Substitutions in a nanobody directed at a flagellar basal body rod protein

The nanobody covered a largely nonpolar, mostly helical surface of a flagellar basal body rod protein from Desulfovibrionaceae, along with neighbouring strands and loops. No experiments contributed: all structures and binding effects are computed predictions.

Target: MSIDVNVQALGGFATAAAVTANNVANSNTPGFKQSRTEFETGPDGEGMRVGSIDVDNSPGPAIPASGLPEDGGPARLAPGLIEGSNTDIGTQMVDLGLVQNAYAANVAAVRTQDQLAGTVLDMIA

Starting nanobody: QVQLVESGGGSVQAGGSLRLSCAASGSTFILIAMGWFRQAPGKEREGVAALLTLTGSTYYADSVKGRFTVSLDNAKNTVYLQMNSLKPEDTALYYCAAKGHPVENNRPSEPYTYWGQGTQVTVSA

Numbering runs sequentially along each chain and follows no antibody scheme. All substitutions were in the nanobody. Each mutant was built on and compared with the template, the best design up to that point.

1. H101L replaced a CDR3 histidine that lay against target T15 and hydrogen-bonded to it. The substitution was predicted to improve binding greatly, and the mutant became the template. Leucine packed against target T15, A18 and I53, while nanobody I32 and P111 also reached T15. An aliphatic side chain probably suited this mostly nonpolar site well enough to outweigh the lost hydrogen bond.

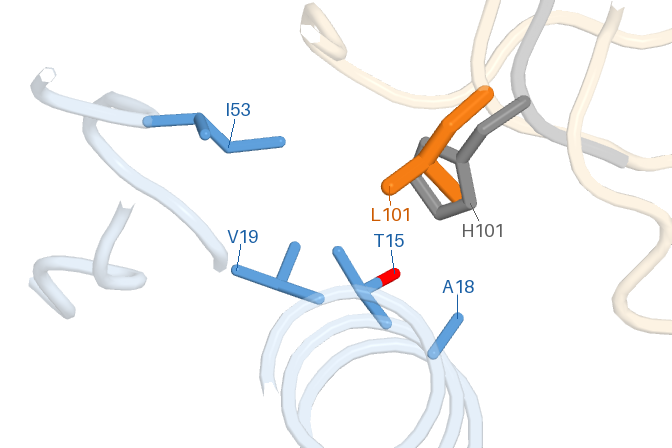
H101L near target T15, A18, V19 and I53, with the old side chain gray, the new one orange and target residues blue. The close-ups each come from a single predicted structure, whose polar contacts are dashed; the text counts only contacts that most of the models share.

2. P102D+E104R+P108V+T113S altered CDR3, where P108 touched target S35, T113 hydrogen-bonded to the backbone of target I124, and the other two lacked steady contacts. The mutant ranked far worse. No reliable binding mode emerged; removing two prolines may have loosened the loop, but no single substitution could be blamed.

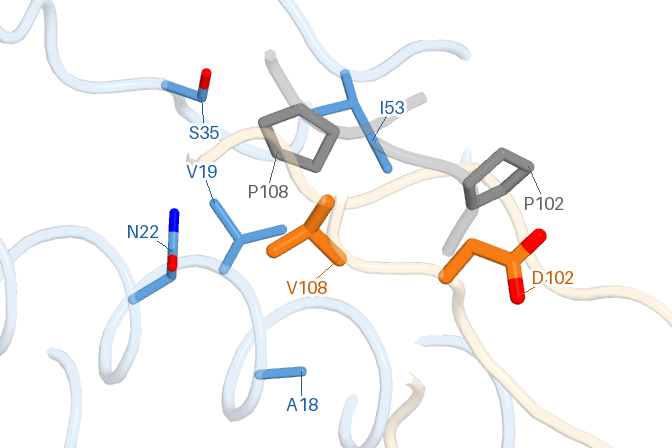
P108V and P102D with target A18, V19, N22, S35 and I53.

3. I30V+N105P+P108V+T113S repeated two of those substitutions, shortened CDR1 residue I30, which rested on target A18 and N22, and replaced N105, which had no steady partner. Binding was predicted to be severely impaired. The nanobody could not be placed with confidence, leaving the cause unresolved.

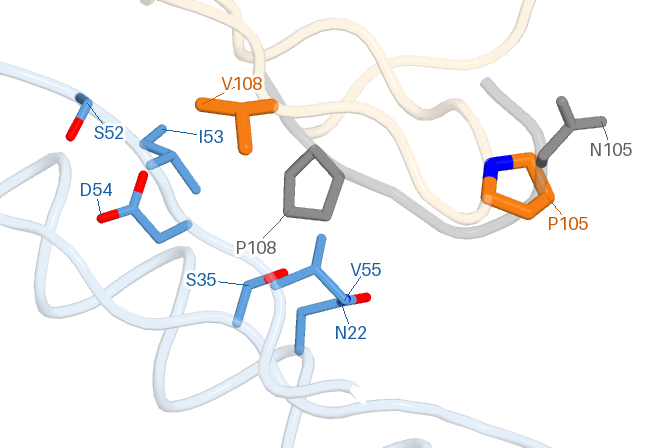
P108V and N105P, overlaid on the template's pose, with target N22, S35 and S52 to V55.

4. T55M+E110M changed a CDR2 threonine without steady contacts in this template and a CDR3 glutamate that grazed the target strand from V50 to I53. This mutant ranked better and became the template. M55 packed on target Y103 and A104, and M110 lay along the strand. Flexible, nonpolar methionines plausibly filled space at both sites, though their contributions were not separated.

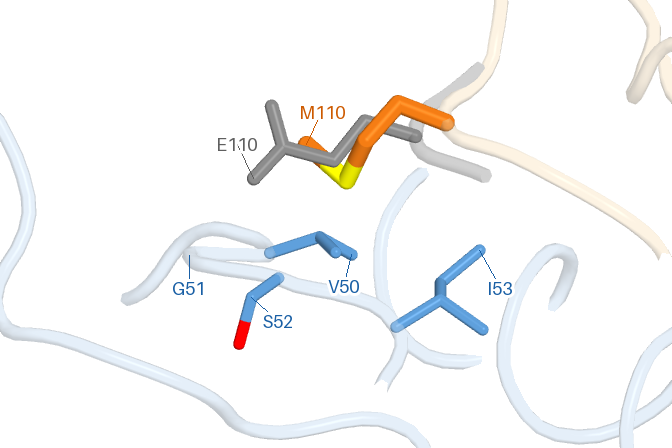
E110M beside target V50, G51, S52 and I53.

5. L52Y enlarged a CDR2 residue that touched target V120. The ranking was essentially unchanged, and the template was kept. Tyrosine reached target A14, Y103, V120 and I124, but nanobody A50, Y59 and L101 lost contact with target L121, A117 and T15, respectively. Gains and losses may have cancelled.

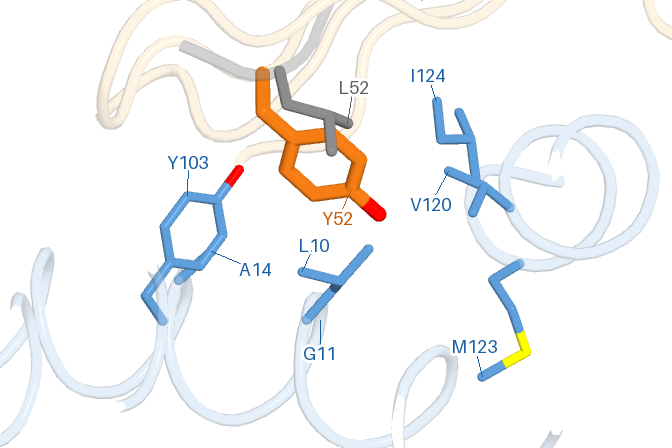
L52Y among target A14, Y103, V120, M123 and I124.

6. G35D+Y59W+K99Q+T113I spanned all three CDRs. G35 skimmed target L121 and I124, Y59 lay on target A117 and V120, and K99 and T113 hydrogen-bonded to the target backbone at M123 and I124. The mutant ranked far worse. It bound differently in the model, with D35 at target Y103 and W59 on target A104, V107 and A108. Losing the backbone bonds, or placing a charge near nonpolar residues, may have disfavoured the original arrangement.

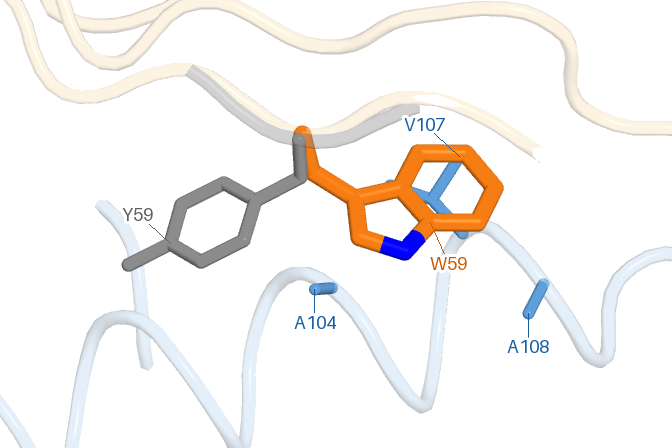
Y59W with target A104, V107 and A108, the template laid onto the mutant's pose.

7. L52D+S57H+R107Y+P108V combined changes in CDR2 and CDR3. L52 touched target V120 and R107 touched target V55, while S57 only brushed target Y103 and V107, and P108 sat loosely near target V19 and N22. The set was predicted to improve binding and was carried forward as the template. D52 hydrogen-bonded to target Y103; Y107 packed on target F32 and V55 and bonded to the K33 backbone; V108 settled against V19 and N22. H57 made no steady contact. Added hydrogen bonds and closer packing probably helped together, and P108V was evidently not prohibitive in itself.

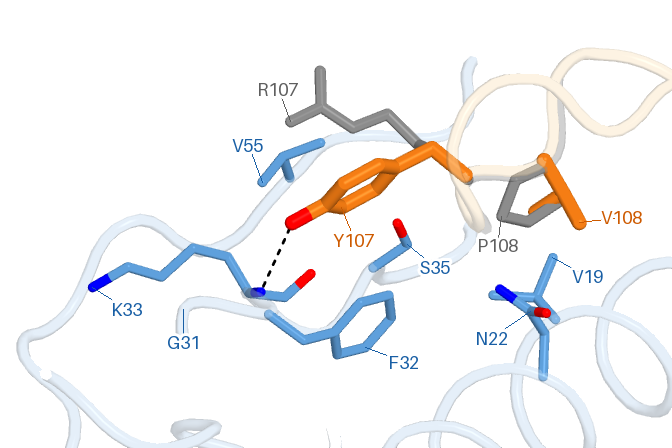
R107Y and P108V with target V19, N22, F32, K33 and V55.

8. I30V+I32F+M34R+H57S chiefly affected CDR1, where I30 touched target N22, I32 touched target A14, and M34 had marginal contact with target I124; H57 had no steady partner. A large impairment of binding was predicted. No dependable complex was obtained. Position 34 usually faces the nanobody core, where arginine would fit poorly, but its effect was not isolated.

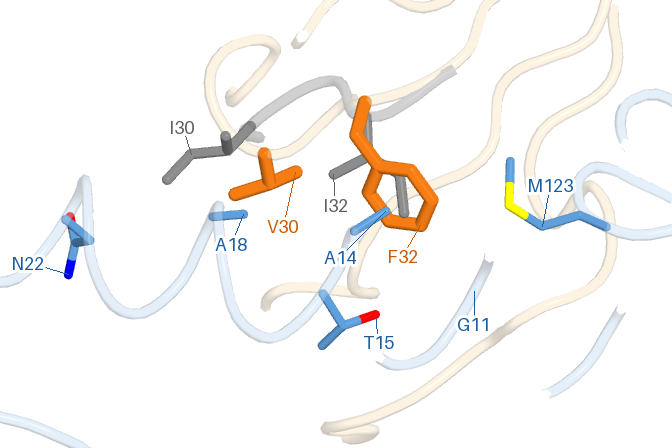
I32F and I30V, overlaid on the template's pose, with target A14, T15, A18 and N22.

9. Y107L+T113E replaced the CDR3 tyrosine that engaged target F32, K33 and V55 and the threonine bonded to the target I124 backbone. The mutant ranked worse. L107 retained only F32, and E113 touched target A125. Both original hydrogen bonds were gone, a likely cost even though nanobody K99 now bonded to the I124 backbone.

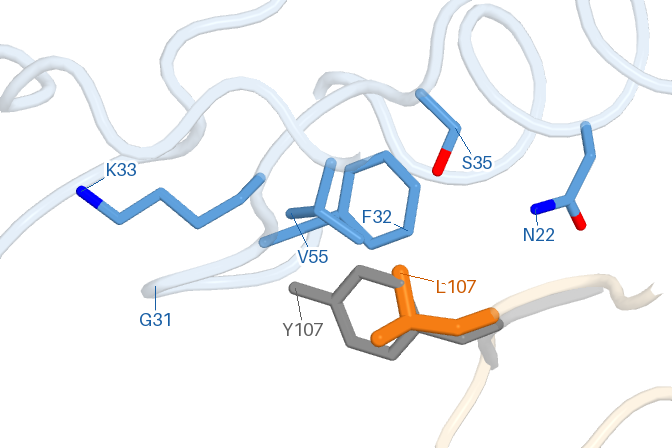
Y107L with target G31, F32, K33 and V55.

10. I30V alone removed a methyl group from the CDR1 residue resting on target N22. It was predicted to impair binding. Valine kept N22 and also touched target A18, so the contacts did not explain the decline.

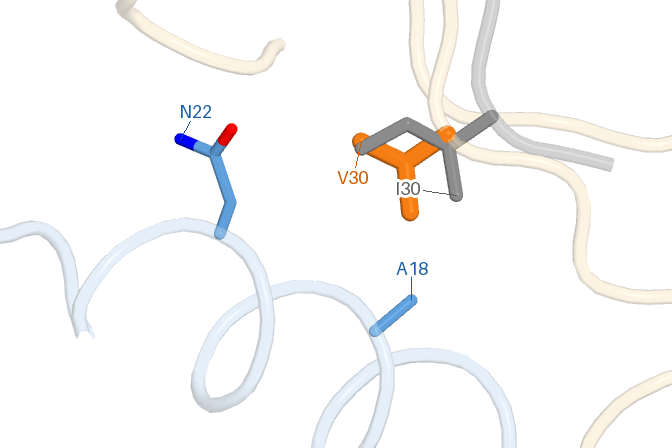
I30V beside target A18 and N22.

11. D52Y+L54Y+A97V+N106P altered CDR2 and CDR3. D52 bonded to target Y103, L54 packed on target A17, Q100 and Y103, and A97 grazed target I124. N106 lay on target N26 and F32, its backbone bonded to target N22. This combination ranked worse. The nanobody shifted: Y54 moved to target A18 and A21, P106 lost the asparagine's contacts, and nanobody F37 left target L121 and I124. Two adjacent tyrosines may have displaced it, and proline cannot donate a backbone hydrogen bond.

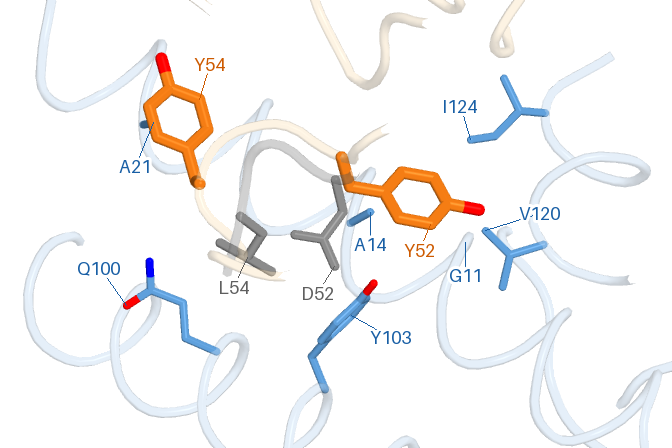
L54Y and D52Y with target A14, A21, Q100, Y103, V120 and I124.

12. I32Y+M34R+Y107R+S109R changed I32, on target A14, and Y107, on target F32, K33 and V55, together with M34 and S109, which were barely within reach of target I124 and I53. The prediction was for impaired binding. Y32 kept A14, but R107 held only V55, the other arginines added no firm contact, and nanobody N106 lost target N22 and N26. A weaker hold on the target's F32 loop was one plausible cause.

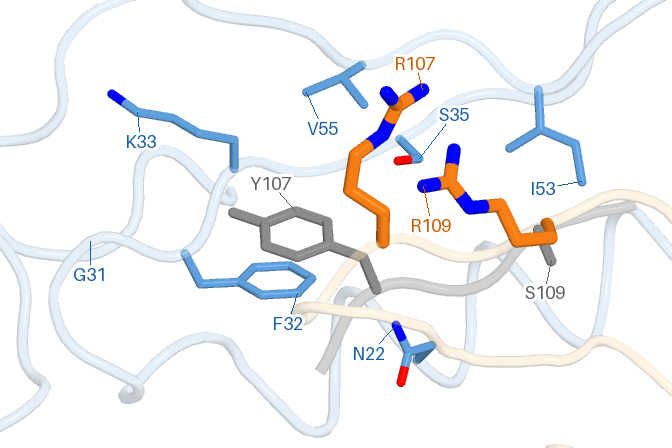
Y107R and S109R with target N22, F32, K33, I53 and V55.

13. L31T replaced a CDR1 leucine with no steady target contact. The mutant ranked worse. Threonine made no such contact either, but nanobody M55 lost target A104, suggesting an indirect effect on loop arrangement.

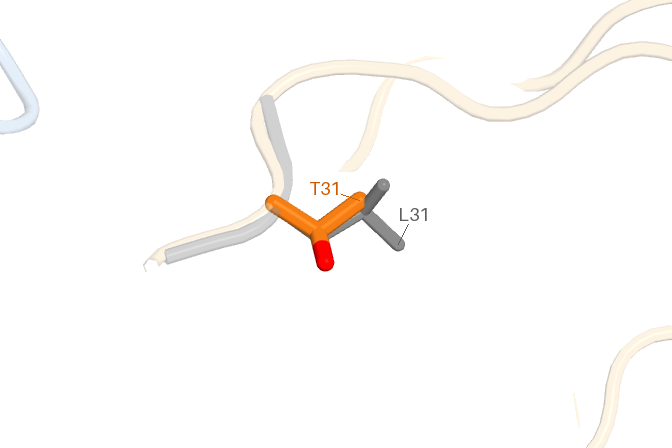
L31T, with no target residue close enough to be drawn.

14. L101F put an aromatic ring in place of the CDR3 leucine on target T15 and A18. It was predicted to impair binding severely. No confident placement was found. Since leucine outranked both histidine and phenylalanine, the site probably required a compact aliphatic shape as well as nonpolar character.

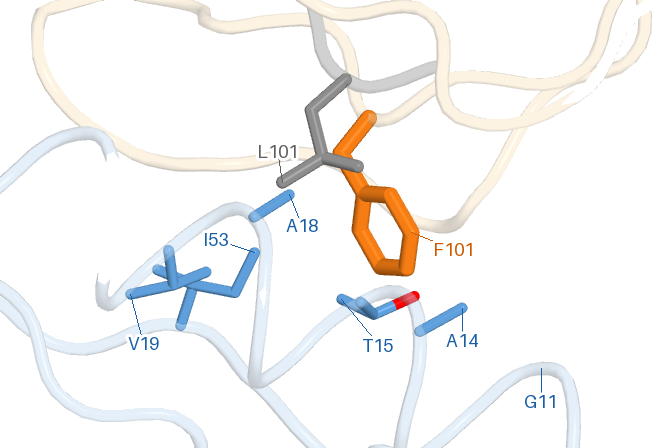
L101F, overlaid on the template's pose, with target A14, T15, A18, V19 and I53.

15. A50P+P111L replaced a CDR2 alanine on target L121 and a CDR3 proline on target T15. The mutant ranked far worse. P50 touched target A117, V120 and L121, whereas L111 only skimmed T15, and nanobody L54 lost target Q100. Adding proline to a strand and removing it from a loop may have disturbed the backbone.

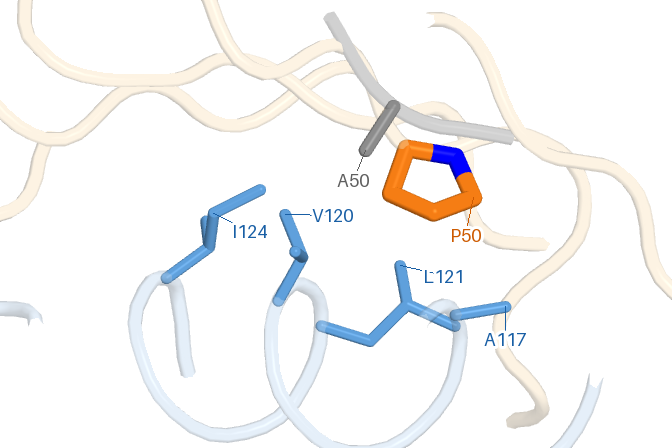
A50P with target A117, V120, L121 and I124.

16. L54Y+A97L enlarged the CDR2 leucine on target A17, Q100 and Y103 and the CDR3 alanine near target I124. Binding was predicted to be strongly impaired. Y54 kept the same partners and L97 packed on I124, but nanobody F37, M55 and Y59 lost target I124, A104 and L116, respectively. The extra bulk may have pushed neighbouring residues off the surface.

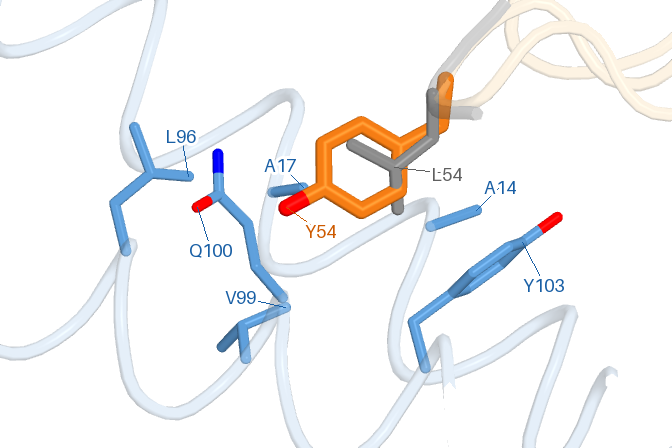
L54Y with target A14, A17, L96, V99, Q100 and Y103.

Mutant 7 was the best design overall, carrying L52D+T55M+S57H+H101L+R107Y+P108V+E110M. It ranked far better than the starting nanobody, and its interface was predicted with confidence.

Final nanobody: QVQLVESGGGSVQAGGSLRLSCAASGSTFILIAMGWFRQAPGKEREGVAALDTLMGHTYYADSVKGRFTVSLDNAKNTVYLQMNSLKPEDTALYYCAAKGLPVENNYVSMPYTYWGQGTQVTVSA

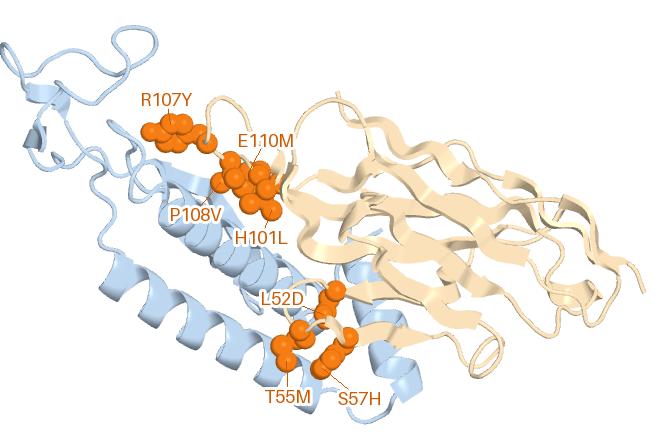
The final complex, with the target pale blue, the nanobody pale orange and side chains that differ from the start as orange spheres.

The predictions favoured well-fitted nonpolar packing supported by hydrogen bonds. The clearest preferences, from single substitutions, were leucine at nanobody position 101, against target T15 and A18, isoleucine at 30, against target N22, and leucine at the non-contacting position 31. Combined substitutions supported methionines at 55 and 110, on target Y103 and A104 and the V50 to I53 strand; aspartate at 52, bonded to target Y103; valine at 108, on target V19 and N22; and tyrosine at 107, at the target's F32 loop.

Nanobody F37, A50, Y59 and W115 covered the target's nonpolar C-terminal stretch throughout the successive templates, with K99 and T113 bonded to its backbone. The predictions argued against an aromatic ring at 101 and, less certainly because the changes came in groups, against extra bulk at 54 and 97, arginine at 34, proline at 50, and replacing K99, N106, P111 or T113.